Side-chain swaps in a minibinder against a PfkB family kinase

The site on this PfkB family carbohydrate kinase from Pseudomonadaceae poses a mixed chemical problem. It offers exposed strand backbone, which needs hydrogen-bond partners, and helical surfaces where nonpolar side chains lie among charged ones. A binder, here a minibinder of 66 residues, has to suit both. All structures and outcomes below are computed predictions, and none comes from a binding experiment.

Target sequence: RQREMCIRDRVEAFASHAHLIKASEEDLALLYPGRDPGEVARGWLNPRCRLVFVTHGGAGASVHCTHGSWSRPADTALPLRDTVGAGDTFQAATLAYLRRLDADSPAGLAALSREAIDAMLAFAIRAAAVTCSRVGPDLPFAHEL

Starting binder: MLLIEFKDDEDGVTVNVYPIKINDDGKIKVSVLEIKFDKDGKPIEVKPSKKLKKFLKKYYYFLKKL

Modelled complex:
Amino acid sequence: RQREMCIRDRVEAFASHAHLIKASEEDLALLYPGRDPGEVARGWLNPRCRLVFVTHGGAGASVHCTHGSWSRPADTALPLRDTVGAGDTFQAATLAYLRRLDADSPAGLAALSREAIDAMLAFAIRAAAVTCSRVGPDLPFAHEL
Amino acid sequence: MLLIEFKDDEDGVTVNVYPIKINDDGKIKVSVLEIKFDKDGKPIEVKPSKKLKKFLKKYYYFLKKL
């Protein structure tokens, strides 16, 4: 067993320690061929991992939690070829949202309502879409907006 | 708190690990570790990610927007 650990065993080991997981639908399809990405994500939920996001091409995303599973489409009609920085942006926006709710802790995550999670999903999708759609200097994202 | 992102790559999988904790002065601390495994699940590389500065810049930007 230890001598022949496959890549999925490593992924499962790390998932078992996480409080929040984010993965792309494309990466899950490659890591778990033949499996529904939503099914994989829901399988990671446990008393510690309360929240799993699955991002889609085109910056839409799904969320899986104890309140259920649902999706929101991309906030803009941009092409699906946008992979630059979108994952990092999604994660940063999610963490910032959690901080604003004072929910950036295991207890805070567990206490989130369905409505709070949905608002967080919408915000993270919009953040990823706005960052990827910008033309010119990216610096104006800071304090003015 | 521990956030994780899985990314498939040509040679295996990359795991970005975001350990998040509150320091004794009440400030949030975020790190980003990049851990790479080959197709057989053998660890290739463990290193602090160069993405940390860009991640924090985005995090604080969004924190202000909220």
């Amino acid at each position: 067993r230890q001598r022949e650990m496959c890549i999925r065993d490593r992924v499962e080991a790390f998932a078992s320690h996480a409080h929040l997981i984010k993965a792309s639908e494309e990466d899950l399809a490659l890591l778990y061929p033949g499996r529904d990405p939503g099914e994989v994500a829901r399988g990671w939920l446990n008393p510690r991992c309360r929240l799993v996001f699955v991002t889609h091409g085109g910056a839409g995303a799904s969320v899986h939690c104890t309140h259920g599973s649902w999706s929101r489409p991309a906030d803009t009609a941009l092409p699906l070829r946008d992979t630059v920085g979108a994952g990092d942006t999604f994660q940063a926006a999610t963490l910032a949202y959690l901080r604003r709710l004072d929910a950036d802790s295991p207890a805070g995550l567990a206490a989130l309502s369905r409505e709070a999670i949905d608002a967080m999903l919408a915000f993270a999708i919009r953040a990823a879409a706005v960052t990827c759609s910008r033309v010119g200097p990216d610096l104006p994202f800071a304090h003015e907006l | 708190m521990l956030l994780i992102e899985f990314k498939d790559d040509e040679d295996g999988v990359t795991v970005n690990v975001y350990p998040i904790k509150i320091n004794d002065d009440g400030k949030i601390k975020v790190s980003v570790l990049e851990i790479k495994f080959d197709k057989d699940g053998k660890p290739i590389e463990v290193k602090p990610s160069k993405k940390l500065k860009k991640f924090l810049k985005k995090y604080y930007y969004f924190l202000k927007k909220l």

In the starting model, the binder's first strand pairs with the target strand around L20 to K22, its sheet covers target F14, and its helix lies along the target helix bearing A92 and A96. Each mutant is built on and compared with the working design, the best so far. Swaps always refer to binder positions.

With F6E+F55K+L63Y, the modelled interface deteriorates sharply, and no reliable pose emerges. In the first strand, binder F6 had nestled among target V11, F14, A15, I21 and W44. In the helix, F55 had touched target Q91, A92 and L95, and L63 target A96, R99 and R100. Placing charges against two largely nonpolar patches is a plausible cause, though the swaps cannot be separated.

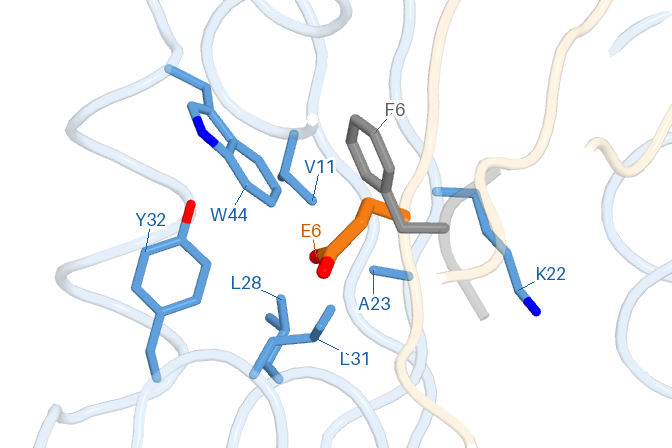
F6E laid onto the earlier pose near target V11, K22 and W44, with the old side chain gray, the new one orange and target residues blue. These views use one predicted model apiece and draw its polar contacts as dashes; only those that persist from model to model count as bonds in the text.

L3K+F55R+L66V also makes the modelled interface deteriorate, and the binder cannot be placed with confidence. Its L3 had rested on target L20, and its terminal L66 on target A96, Y97, R100 and F123. Charges replace nonpolar groups at positions 3 and 55, while valine shortens the reach of the terminus. Any of these could contribute.

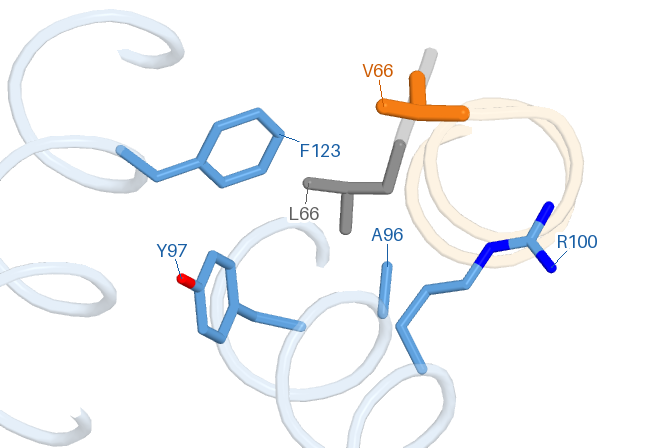
L66V laid onto the earlier pose beside target A96, Y97, R100 and F123.

The single swap D8A improves the modelled interface greatly. Binder D8, in the first strand, had touched target D27 and L30 and made a backbone hydrogen bond to D27, but it also brought like charges together. Alanine keeps the packing and adds target L31, so relief of repulsion is a likely explanation. The pose shifts too: binder L3 reaches target L95 and Y18 reaches target Q91, while Y61 loses its hydrogen bond to target F141. This mutant becomes the working design.

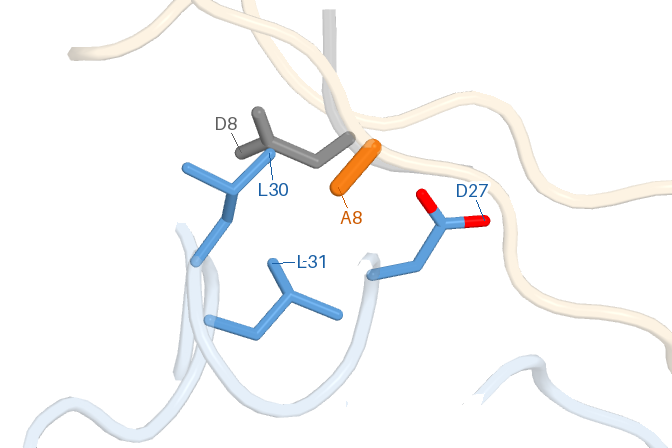
D8A beside target D27, L30 and L31.

On adding M1E+E5Q+F62R, the modelled interface deteriorates. Binder M1 had lain against target H19, D104, S105, P106 and L109, whereas glutamate keeps only a backbone hydrogen bond to H19. Glutamine at position 5 escapes the nearby charge of target D88 and touches Q91, but forfeits a salt bridge to target K22. In the helix, position 62 leaves target F123 for L139 and F141. Lost packing or the lost ion pair could be responsible.

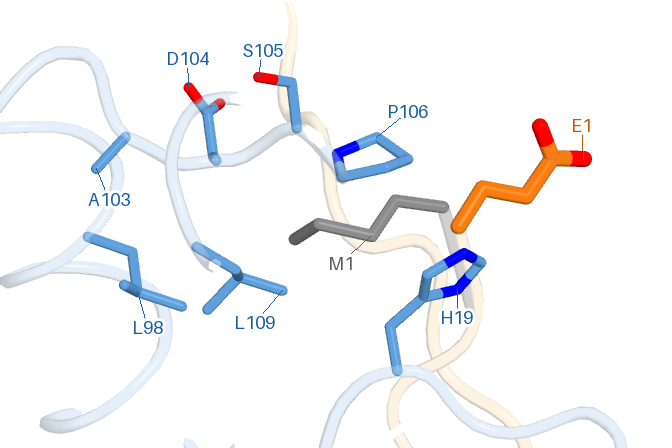
M1E near target H19, D104, S105, P106 and L109.

F37W+L52W+Y59K brings a large deterioration of the modelled interface, leaving no dependable pose. Binder F37, in the fourth strand, had covered target R10 and F14. In the helix, L52 had only grazed target D88, and Y59 had sat on target A96. The bulky tryptophans may be hard to fit, or lysine may suit the alanine surface poorly.

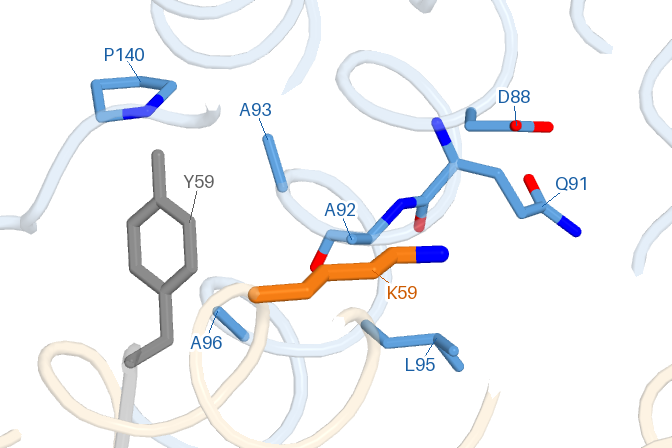
Y59K laid onto the earlier pose near target A92, L95 and A96.

The modelled interface deteriorates with L2E+F37V+F55L. Position 2 keeps backbone pairing but stops packing on target H17. Valine at 37 still reaches target R10 but not F14, which also loses binder V17. Leucine at 55 retains target A92 and L139 while exchanging T89 for D88. Thinner cover over F14 and the new charge at position 2 are both candidate causes.

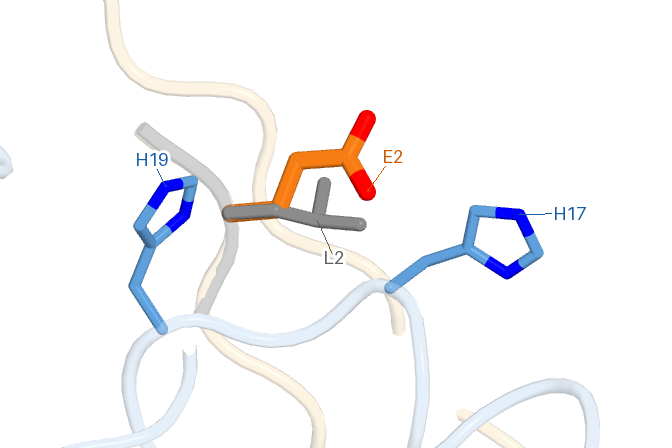
L2E beside target H17 and H19.

K51E leaves the modelled interface essentially unchanged. This helix lysine only brushes target D88, and glutamate finds no steady partner. Tolerance of a reversed charge suggests that the position contributes little in this pose.

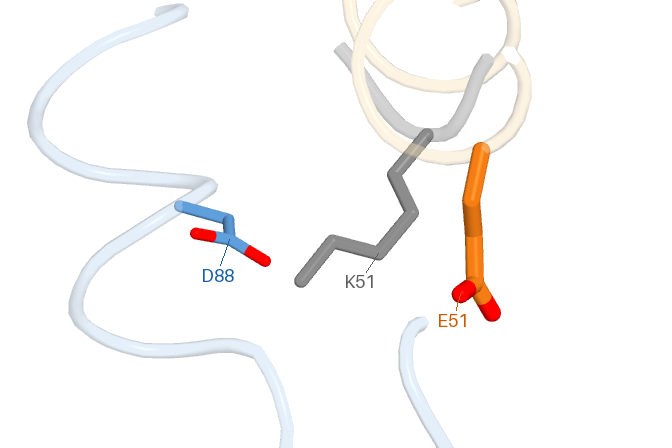
K51E near target D88.

L63E likewise makes little difference to the modelled interface. Leucine had packed against target A96, R99 and R100, and glutamate only skims R99. A new hydrogen bond from binder Y60 to target D104 may compensate, or this packing may simply be dispensable.

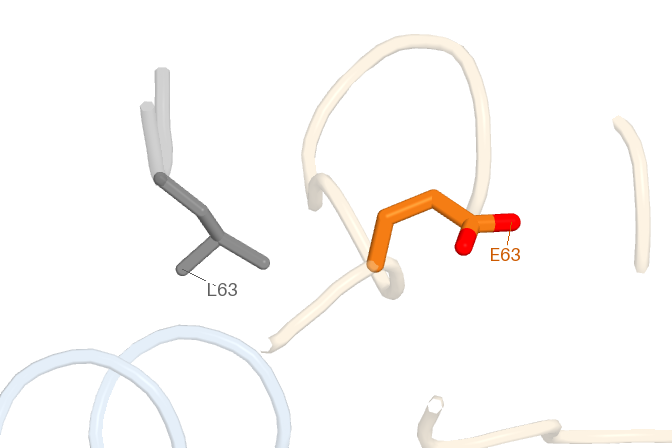
L63E with the old binder laid onto the new pose and no target residue close enough to draw.

With F37Y, the modelled interface holds steady. Tyrosine covers target R10 and F14 as phenylalanine did, and its hydroxyl adds no evident interaction.

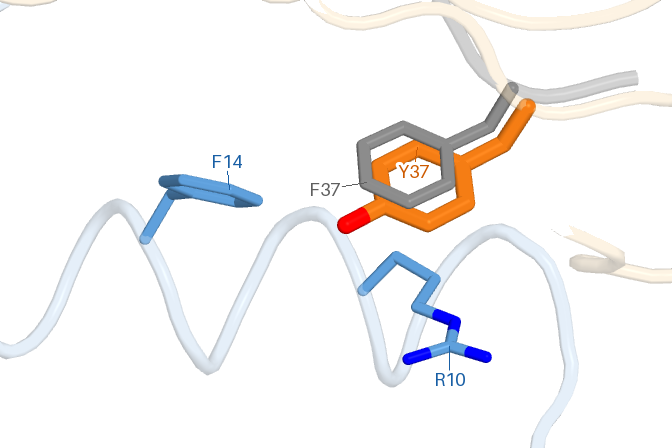
F37Y against target R10 and F14.

L3I has no appreciable effect on the modelled interface. Both isomers pack against target L20 and L95, so this patch appears to accept either shape. Binder A8 gains a backbone hydrogen bond to target D27 without evident benefit.

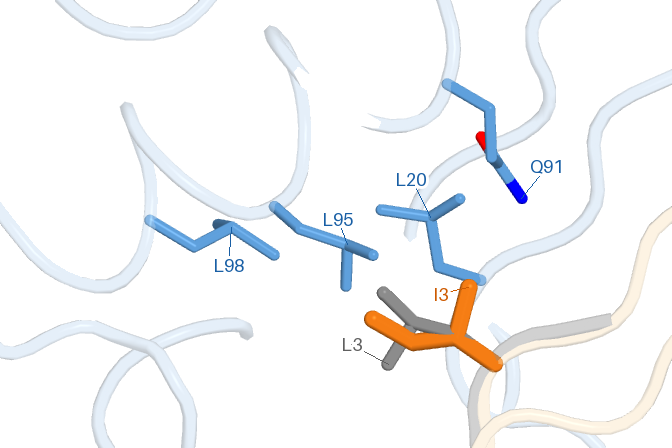
L3I near target L20, Q91 and L95.

The modelled interface improves with L3V+V15I+I28M. Valine preserves contact with target L20 and L95, and isoleucine in the second strand stays on target F14. Methionine in the third strand keeps target R99 and extends to D104. The backbone bond from binder A8 to target D27 appears here too. A closer nonpolar fit is plausible, but no swap can be credited alone. All three join D8A in the working design.

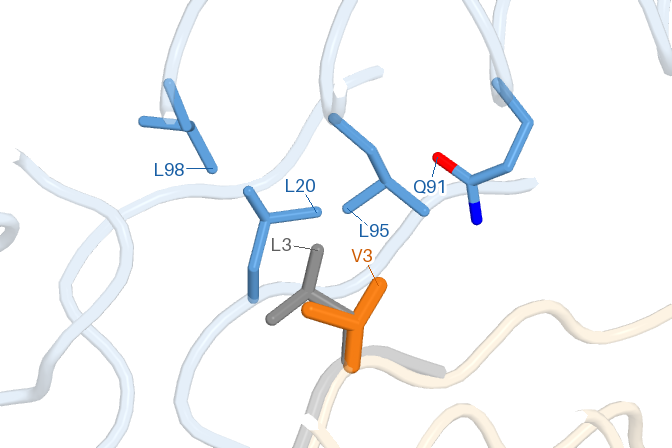
L3V near target L20, Q91 and L95.

L2F+F37L+Y59H leaves the modelled interface about where it was. Position 2 loses target H17 but keeps backbone pairing, and position 37 loses target F14 but keeps R10. Y59, which now spans target T89, A92, A93, A96 and L139, gives way to a histidine touching A92 and P140. The contacts do not explain why these losses are tolerated, but the result cautions against blaming the F37V mutant's decline solely on uncovering F14.

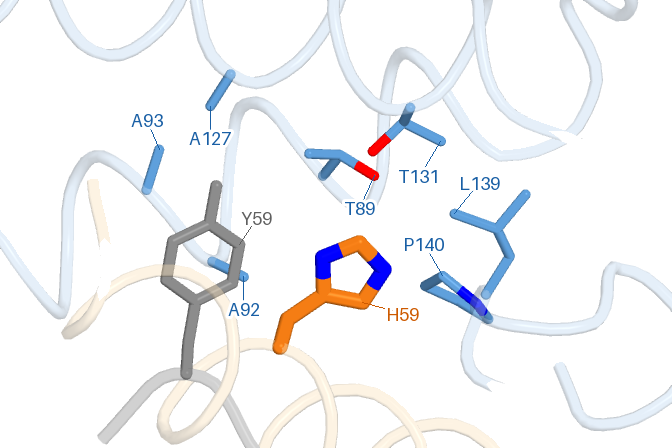
Y59H among target T89, A92, A93, L139 and P140.

Tested alone, L63Y produces no real change in the modelled interface. Tyrosine keeps leucine's contact with target A96 and adds F123 and A142, so extra contacts need not help. Its tolerance points toward F6E or F55K as the trouble in the first mutant, although the background has since changed.

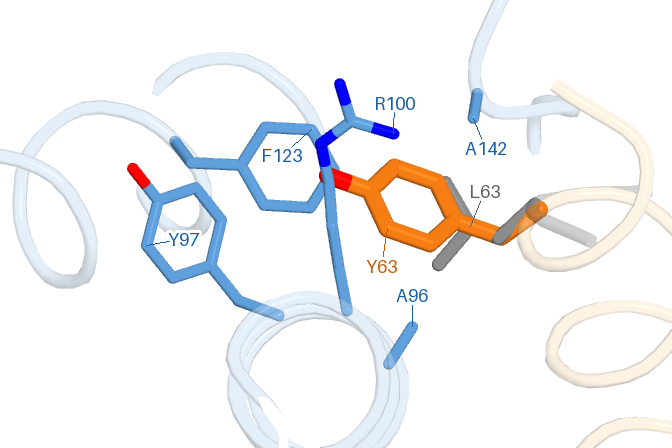
L63Y near target A96, F123 and A142.

The modelled interface is similarly indifferent to K39R. This loop lysine sits near the like charge of target R3, while arginine keeps the positive charge and just reaches target I7. The position seems peripheral.

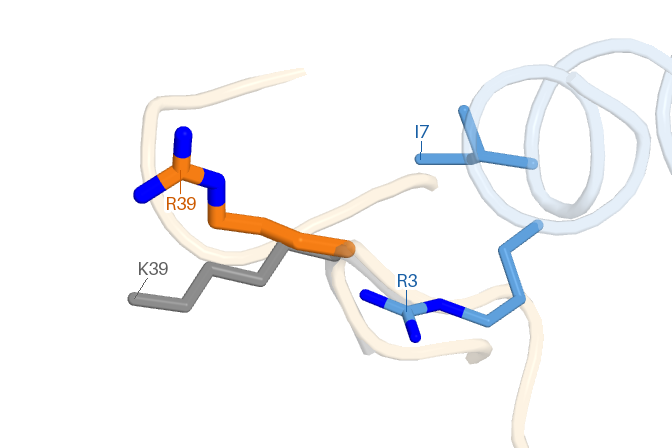
K39R near target R3 and I7.

K7L improves the modelled interface. The first-strand lysine had formed a salt bridge with target D88, and leucine only grazes target D27, so direct contacts do not account for the gain. Elsewhere, binder F55 moves off target D88 onto Q91 and L95, and binder I20 meets L95, while binder Y18 loses L95 and L56 loses target A92. Releasing the salt bridge may let the helix settle on a more nonpolar surface. K7L is kept in the working design.

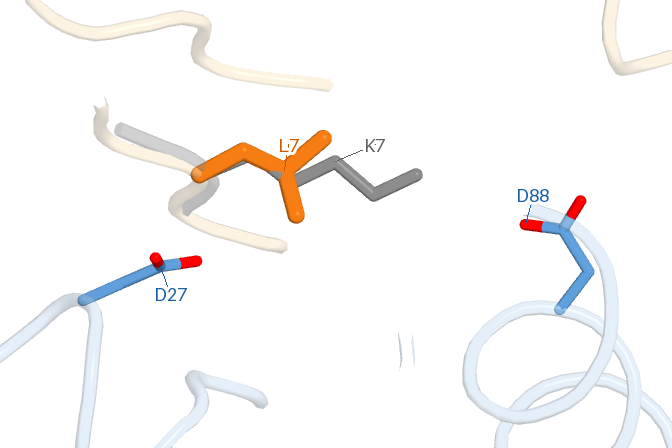
K7L near target D27 and D88.

With L2K, the modelled interface deteriorates. Backbone pairing with target H19 and L20 survives, but packing on H17 disappears. Farther away, binder F55 slips from target Q91 and L95 to T89 and L139, and binder K58 loses its hydrogen bond to T89. Since the L2F mutant also loses H17 without penalty, charge is the likelier problem, consistent with the decline of the L2E mutant.

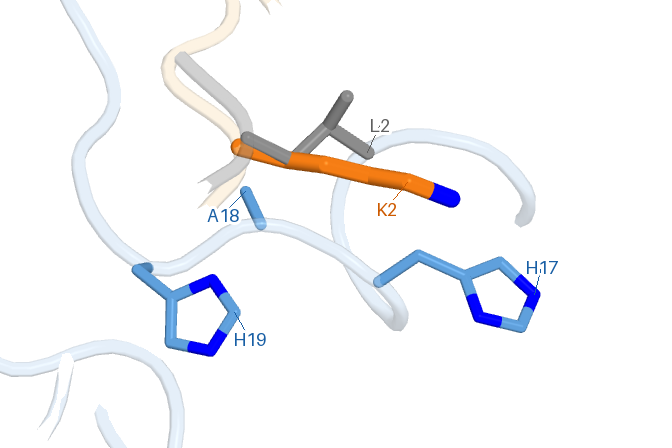
L2K beside target H17, A18 and H19.

The best design overall is therefore L3V+K7L+D8A+V15I+I28M. Its modelled interface is confidently predicted and greatly improved over the start.

Final binder: MLVIEFLADEDGVTINVYPIKINDDGKMKVSVLEIKFDKDGKPIEVKPSKKLKKFLKKYYYFLKKL

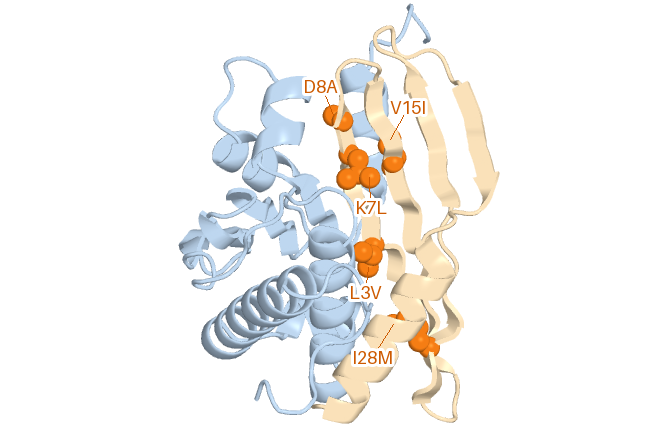
The final complex, target pale blue and binder pale orange, with changed side chains as orange spheres.

Against this target, the predictions favor a first strand that pairs with the backbone of target H19, L20 and K22. Along it, they favor an uncharged residue at position 2, an aliphatic one at 3 against target L20, and a small neutral one at 8 beside target D27. Leucine fares better than lysine at 7, despite the lost salt bridge. Binder F6 beside target W44, and I4, I15, V17, I35 and F37 around target F14, supply nonpolar cover, with some latitude at 37. In the helix, F55, Y59, F62 and L66 cover the target surface from A92 to Y97 and F123, whereas positions 51 and 63 tolerate very different side chains.

The clearest things to avoid in these predictions are an acid at position 8 and lysine at 2. Charges at 1, 3, 6, 55, 59 and 62 also accompany poorer modelled interfaces, but only in combined mutants, so their individual costs remain uncertain.